Biochemist: A lone cysteine sits in a loop of our target, a bacterial DUF2200 domain-containing protein. The binder is a nanobody of 116 residues.

The target sequence is: MDTVIYWFTGYDKEGLQAQLEKEVDIETFFAEAPQMHPNASKIKGVVCGVRVEEIADPLMQKIRWLDKLVDELAKGKAMEKVLRS

The starting design is: QVQLVESGGGLVQPGGRLRLSCAASGFSLKYYVIQWYRQSPGTERELVAAIAMELGDTDYGDSVKGRFTISRDNAKTTVYLEMNSLKPEDTATYYCSARLLFRSYWGRGTQVTVSS

Backbone model:
């Protein structure tokens, strides 16, 4: 799971831990992300009944993009396929 | 802080109905997915239903699809689970959960018992 977060947001271990310890709100979490991955727009599919590529609100889309990746990993998808290339 | 309180559980006959409520306080639900889980003694927790609070999209476990309905009331910050055509197999403790990324909050659970 942490590998997915590092890929998606550009956080490293220390940066992610710092944001979690500060309990920053979700808007700040993504605004301060070092580098959102350029291939995030390749994330497609459904999670919790929501088709992620159809989400209009950019912040909600980032939330559900990450949820989708985590869901794929939990369902046994290989890491190299979860991390869009 | 965040609180989730379930209510509406009880004893009901097969074929009966119940409405469970999950009241959330202390945070905005805008970004959350609210989930109902259930667990019988000796089993693992089973996802029953989920609702994405921002869009109202829903999902259901196969064993309850067509019988249970999840809904929300954002003005009251409450999520409901309407349970129809109840079977003895639905007997369990039902838990409400709020999930946002890696944050997960849980209620204490409410007992549903379906018995003749």
């Amino acid at each position: 799971m942490d590998t997915v977060i590092y890929w998606f947001t550009g956080y490293d271990k220390e940066g992610l831990q710092a944001q979690l310890e500060k309990e920053v709100d979700i808007e700040t979490f993504f605004a301060e992300a070092p580098q959102m991955h350029p291939n995030a727009s390749k994330i497609k599919g459904v999670v919790c009944g929501v088709r992620v590529e159809e989400i209009a609100d950019p912040l909600m889309q980032k939330i559900r993009w990450l949820d989708k990746l985590v869901d794929e990993l939990a369902k046994g998808k290989a890491m190299e396929k979860v991390l869009r290339s | 802080q965040v609180q989730l309180v379930e209510s509406g559980g009880g004893l009901v006959q097969p074929g009966g109905r119940l409405r469970l409520s999950c009241a959330a306080s202390g945070f905005s639900l805008k970004y959350y997915v609210i989930q109902w889980y259930r667990q019988s003694p000796g089993t693992e927790r089973e996802l029953v239903a989920a609702i994405a609070m921002e869009l109202g999209d829903t999902d259901y476990g196969d064993s309850v699809k067509g019988r249970f309905t999840i809904s929300r009331d954002n003005a009251k910050t409450t999520v409901y689970l309407e349970m129809n055509s109840l079977k003895p197999e639905d007997t369990a403790t039902y838990y409400c959960s709020a999930r946002l990324l890696f944050r997960s909050y849980w209620g204490r659970g409410t007992q549903v018992t379906v018995s003749s």

How should I read the comparisons?

Structural biologist: All structures and changes in binding are computed, not measured. Each round makes a substitution in the incumbent, the best design so far, and compares the two. Numbering is sequential along each chain, with no antibody scheme.

Biochemist: Round one is R103S, in the binder's CDR3 loop. Is it predicted to be better, worse or equivalent?

Structural biologist: Equivalent. A long, positive arginine becomes a small, neutral serine, but neither design can be placed reliably on the target, so there are no contacts to compare. The starting design remains the incumbent.

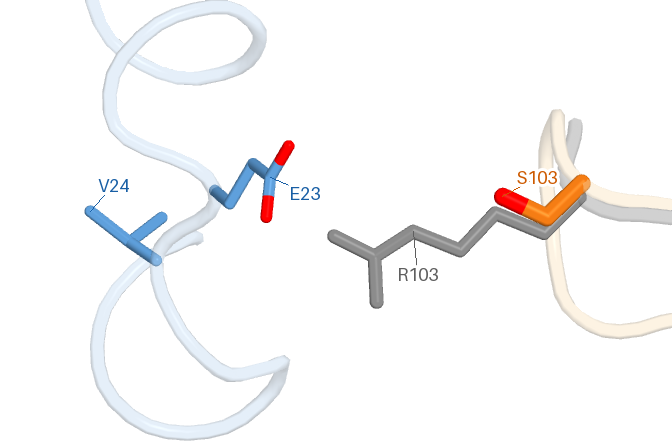
R103S near target Glu23 and Val24, with the old side chain in gray, the new one in orange and target residues in blue. Dashes in these pictures mark polar contacts in a single prediction; a bond that most other predictions lack is treated as absent in the text.

Biochemist: For E54L, in CDR2, which way does predicted binding move, if at all?

Structural biologist: Downward, so the binder keeps Glu54. Leucine replaces a negative charge with a hydrophobic branch. The pose is uncertain before and after, and contacts cannot explain the decline.

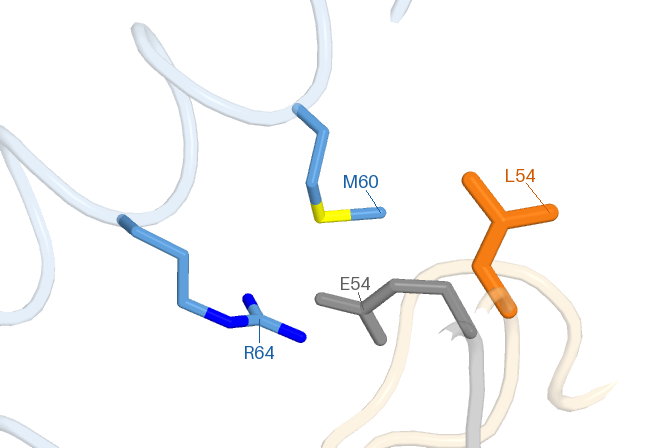
E54L with target Met60 and Arg64.

Biochemist: How does E54Y, at the same position, compare with the incumbent?

Structural biologist: It is expected to bind about as well, again without a dependable pose, and is not kept. Tyrosine also removes the charge, so charge loss alone seems an unlikely reason for the leucine result.

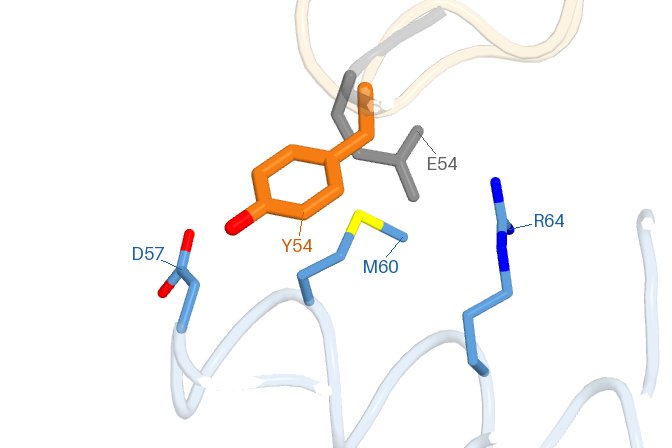
E54Y with target Asp57, Met60 and Arg64.

Biochemist: What does K30R do in CDR1?

Structural biologist: It leaves modelled binding essentially as is. Arginine preserves lysine's positive charge while spreading it over a broader group. The binder's placement stays unresolved, and it keeps Lys30.

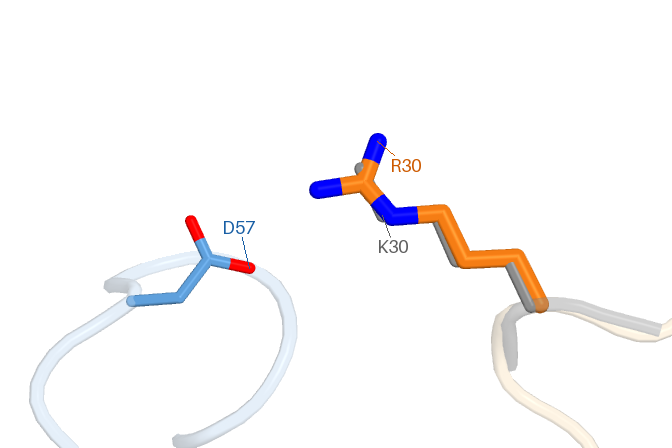
K30R with target Asp57.

Biochemist: Does R103W strengthen or weaken the predicted complex?

Structural biologist: Neither. Tryptophan offers CDR3 a large aromatic surface, yet it settles the pose no more than the small serine does. The binder's Arg103 stays.

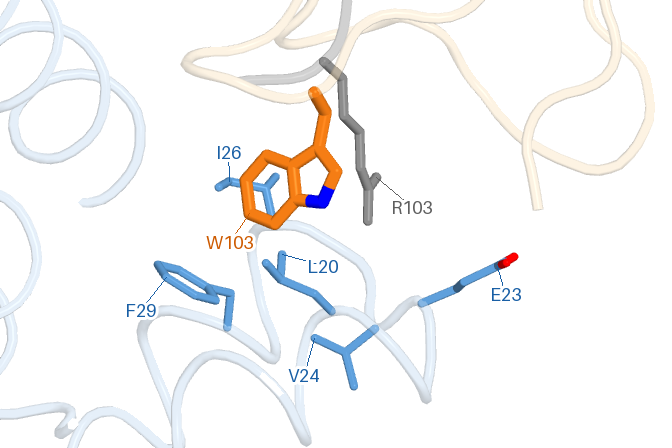
R103W with target Leu20, Glu23, Val24, Ile26 and Phe29.

Biochemist: Does L55F, in CDR2, retain less predicted affinity than the incumbent?

Structural biologist: No, about the same. The side chain remains hydrophobic while becoming larger and flatter. There are still no trustworthy contacts, and the substitution is set aside.

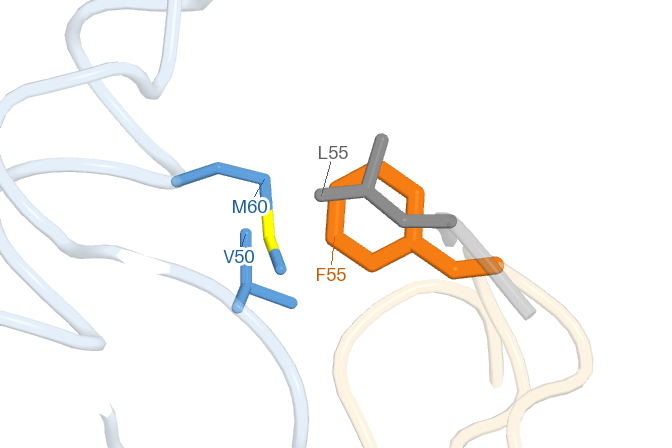
L55F with target Val50 and Met60.

Biochemist: Evaluate D57E in the binder's CDR2: better, worse or equivalent?

Structural biologist: Equivalent, by prediction. Glutamate carries the same negative charge one carbon farther out, and the extra reach brings no defined pose. The starting design is still the incumbent.

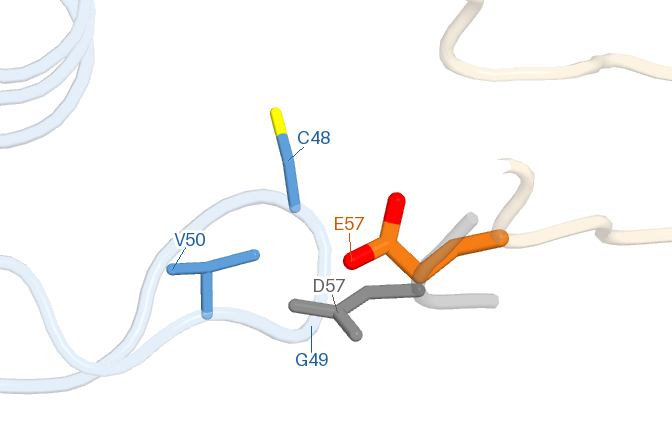
D57E with target Cys48, Gly49 and Val50.

Biochemist: For L101G, in CDR3, what is the direction of any change?

Structural biologist: Sharply upward: predicted binding improves greatly, and this variant becomes the incumbent. With Leu101 the binder has no reliable placement. With Gly101 it has one, and the glycine backbone forms a hydrogen bond to Asp67 on a target helix.

Glycine has no side chain and allows backbone angles that other residues disfavor. It may therefore let CDR3 bend into shape, or approach the helix where leucine would get in the way. Both are inferences, since there is no dependable earlier pose for comparison.

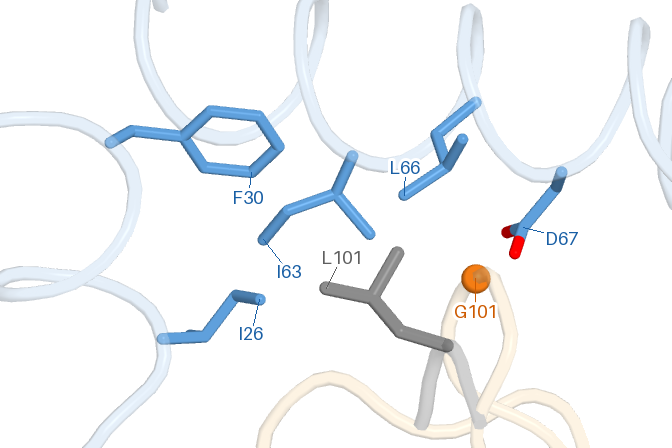
L101G with target Ile26, Phe30, Ile63, Leu66 and Asp67.

Biochemist: How does Y31Q, in CDR1, compare with this incumbent?

Structural biologist: It is predicted to bind far more weakly. The binder's Tyr31 nestles against target Ile26, Glu27, Leu59, Met60 and Ile63. It also makes a hydrogen bond to Glu27 and a backbone hydrogen bond to Arg64. With glutamine, the pose becomes uncertain. Glutamine can form hydrogen bonds too, but probably cannot replace a broad ring in this largely hydrophobic patch. Tyr31 stays.

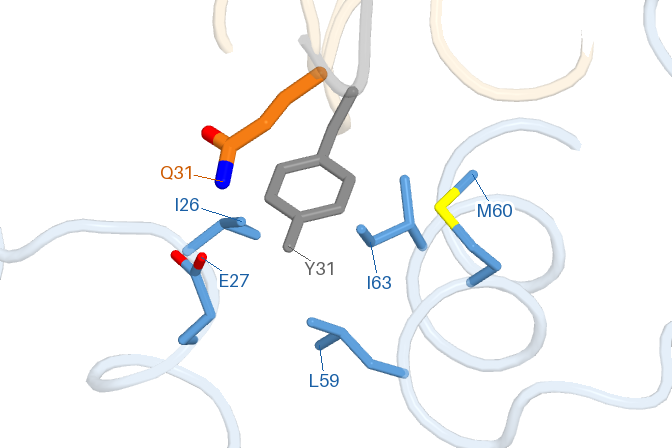
Y31Q laid onto the earlier design's pose, with target Ile26, Glu27, Leu59, Met60 and Ile63.

Biochemist: Briefly, how does I51S in CDR2 affect binding?

Structural biologist: It severely erodes computed binding and is dropped. Isoleucine and serine both merely graze target Cys48, the loop cysteine, while elsewhere the binder's Asp59 loses its packing against target Gly49. The direct contacts do not explain so large a fall. Perhaps isoleucine's bulk supports CDR2 from within the nanobody, and serine is too small to do so.

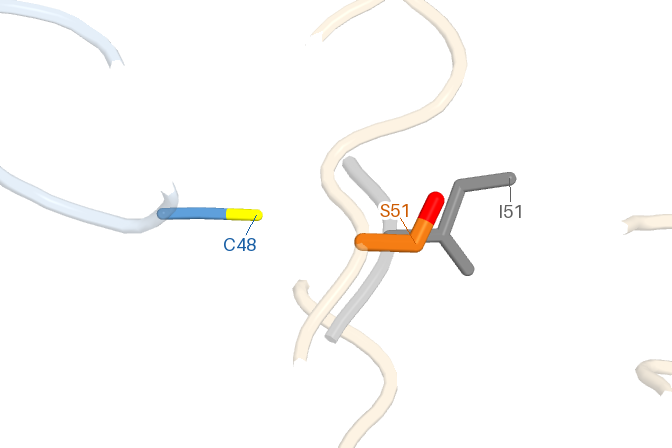
I51S with target Cys48.

Biochemist: Does Y31E strengthen or weaken the complex?

Structural biologist: It greatly weakens the modelled complex, so the incumbent stands. In place of tyrosine's packing and hydrogen bonds, there is no reliable pose at all. Like glutamine, glutamate lacks the ring. Its charge might also repel target Glu27, although the glutamine result shows that a large loss needs no added charge.

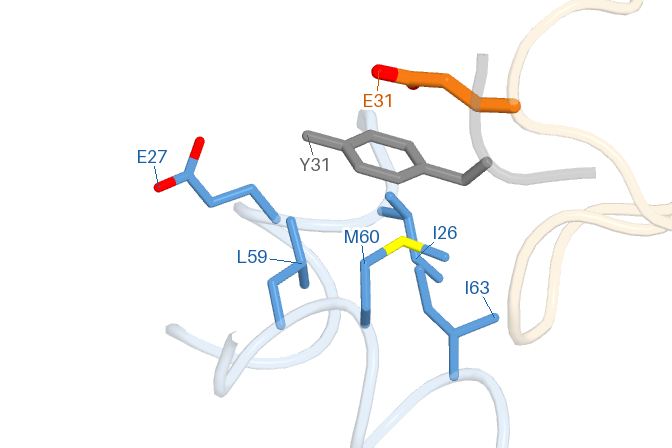
Y31E with target Ile26, Glu27, Leu59, Met60 and Ile63.

Biochemist: Does A50V, in CDR2, retain less predicted affinity than the incumbent?

Structural biologist: Yes, far less. The binder's Ala50 only brushes target Cys48, and with valine the binder can no longer be placed with confidence. Two extra methyl groups may crowd the target's loop or neighboring binder residues, though the contacts do not establish that. Ala50 stays.

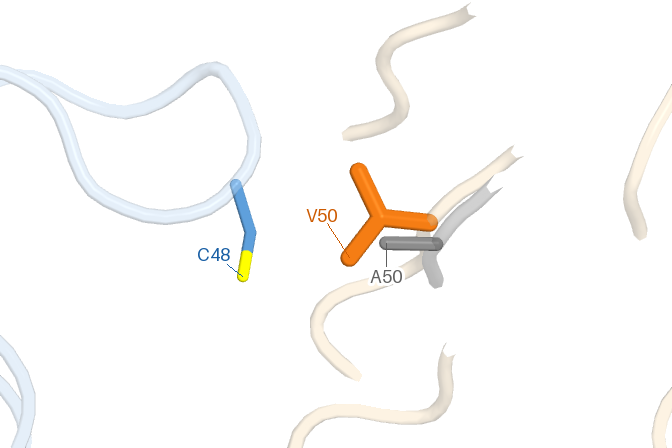
A50V with target Cys48.

Biochemist: Evaluate V33I, in CDR1: better, worse or equivalent?

Structural biologist: A better binder in the predictions, and the new incumbent, carrying L101G with it. The binder's Val33 rests against target Cys48. Ile33 keeps that contact and also reaches target Arg64. One extra carbon plausibly fills space between loop and helix, where arginine's hydrocarbon stem offers a packing surface.

The gain comes even though the binder's Asp59 loses contact with target Gly49, so that same loss is unlikely to explain I51S by itself.

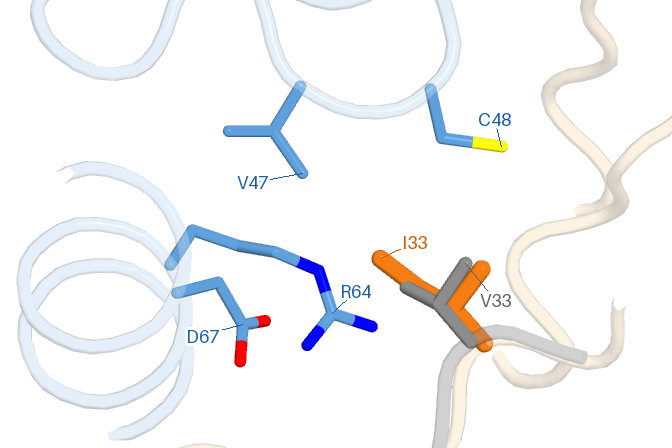
V33I with target Val47, Cys48, Arg64 and Asp67.

Biochemist: For I33Y, which way does binding go, if it moves?

Structural biologist: Steeply downward, by prediction, so Ile33 stays. Tyrosine holds on to target Cys48 and adds Val47, but gives up Arg64. The binder's Glu54 also gains packing against target Met60, without rescuing the result. Taken together, valine, isoleucine and tyrosine suggest a space that suits a medium aliphatic side chain and accommodates a long, rigid ring poorly.

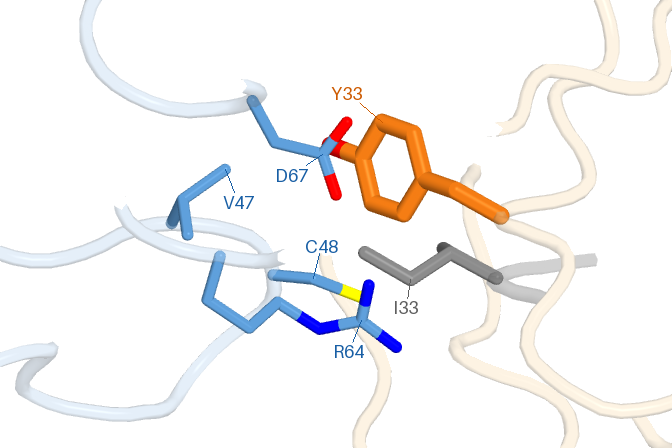
I33Y with target Val47, Cys48, Arg64 and Asp67.

Biochemist: How does Y31R compare with the incumbent?

Structural biologist: It is expected to bind more weakly and is not kept. Arginine forms a salt bridge with target Glu27, where tyrosine has a hydrogen bond. It preserves the packing against Leu59, Met60 and Ile63 and the backbone hydrogen bond to Arg64, but loses Ile26. Elsewhere, the binder's Ala52 gains contact with target Cys48, and its Glu54 with target Met60.

Arginine's long stem and complementary charge may explain why it holds a pose when glutamine and glutamate do not. Even so, the tyrosine ring appears to fit the patch better.

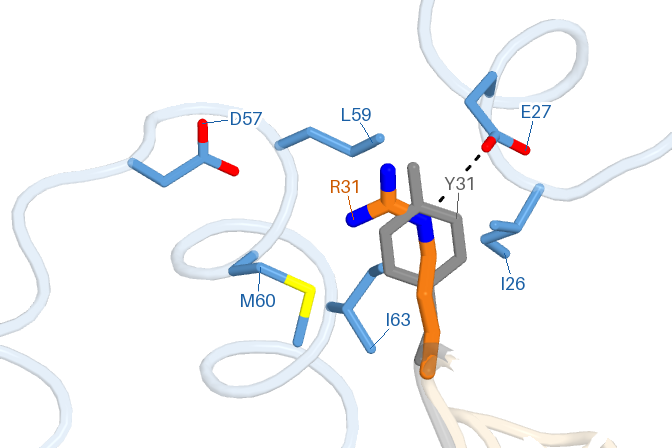
Y31R with target Ile26, Glu27, Asp57, Leu59, Met60 and Ile63.

Biochemist: In short, what does D57N do in the binder's CDR2?

Structural biologist: It leaves predicted binding about where it is, and the incumbent stands. Aspartate and asparagine both lie against target Val50. The neutral amide adds a hydrogen bond to the backbone of target Cys48, and the binder's Asp59 regains target Gly49. The new hydrogen bond may simply replace one with water, for little net benefit.

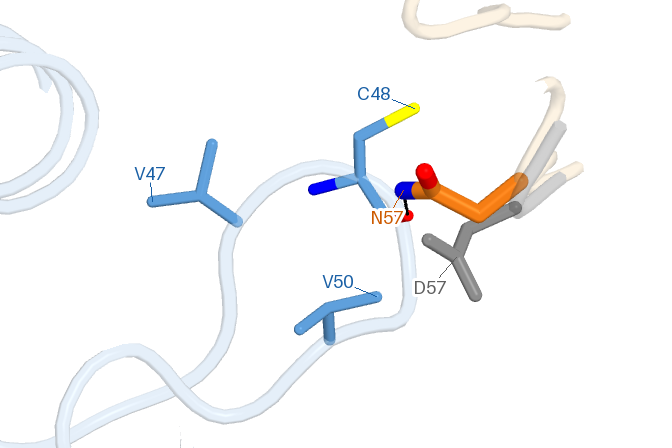
D57N with target Val47, Cys48 and Val50.

Biochemist: Does I51Y strengthen or weaken the modelled complex?

Structural biologist: Neither, so the binder keeps Ile51. Tyrosine, like isoleucine, makes only glancing contact with target Cys48. The binder's Glu54 and Asp59 pick up packing against target Met60 and Gly49, respectively, with no clear advantage. That tyrosine is tolerated while serine is not fits the idea that this position needs bulk to support CDR2.

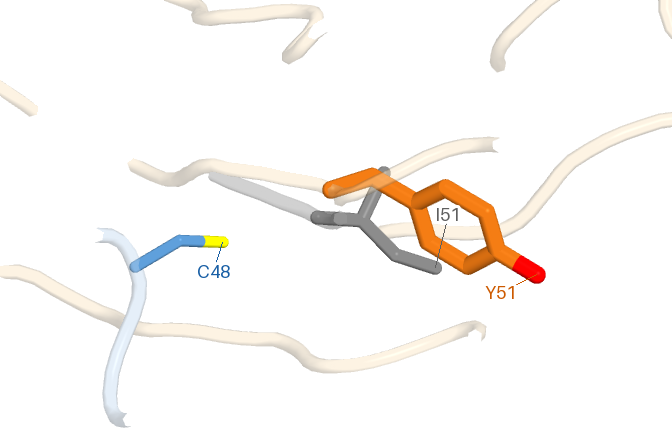
I51Y with target Cys48.

Biochemist: Which design comes out best overall?

Structural biologist: The one carrying L101G and V33I. It is predicted to bind far better than the start, and its interface is modelled with confidence.

Its sequence is: QVQLVESGGGLVQPGGRLRLSCAASGFSLKYYIIQWYRQSPGTERELVAAIAMELGDTDYGDSVKGRFTISRDNAKTTVYLEMNSLKPEDTATYYCSARLGFRSYWGRGTQVTVSS

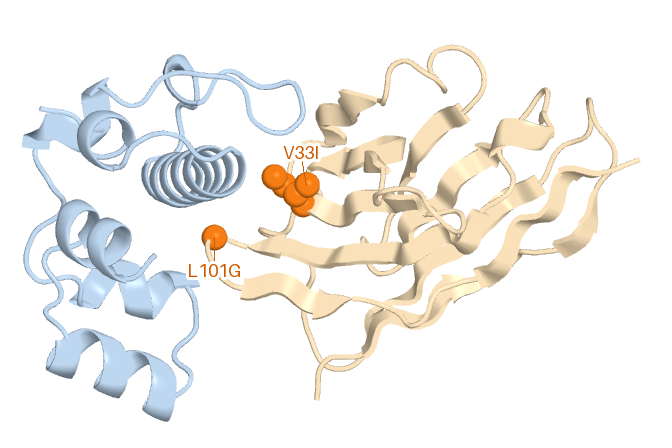
The whole final complex, with the target in pale blue, the binder in pale orange and the V33I and L101G changes as orange spheres.

Biochemist: What, then, does this target want from a binder?

Structural biologist: The predictions favor hydrophobic packing against its helices, supported by polar contacts with its acidic residues. In CDR3, the binder's Phe102 sits among target Met1, Ile5, Leu20, Phe29 and Leu66, while Leu100 covers target Ile26 and Ile63. The binder's Arg99 forms salt bridges with target Asp67 and Asp71, plus a hydrogen bond to the Asp67 backbone. These suggest an aromatic, an aliphatic and a positive side chain, respectively, though no round tests them. The binder's Arg103 hydrogen-bonds to the backbone of target Val24, and its Asp57 and Asp59 meet the target's loop at Val50 and Cys48.

The clearest predicted preferences in the binder are glycine at 101, whose backbone meets target Asp67, tyrosine at 31, which combines broad packing with a hydrogen bond to target Glu27, and isoleucine at 33, which spans target Cys48 and Arg64. In CDR2, the predictions favor a small residue at 50 and a bulky one at 51, and accept aspartate or asparagine at 57.

They argue against leucine at 101, glutamine, glutamate or arginine at 31, tyrosine at 33, valine at 50 and serine at 51. An added hydrogen bond or salt bridge is no guarantee of a predicted gain here, and the size and shape of each side chain appear to matter more.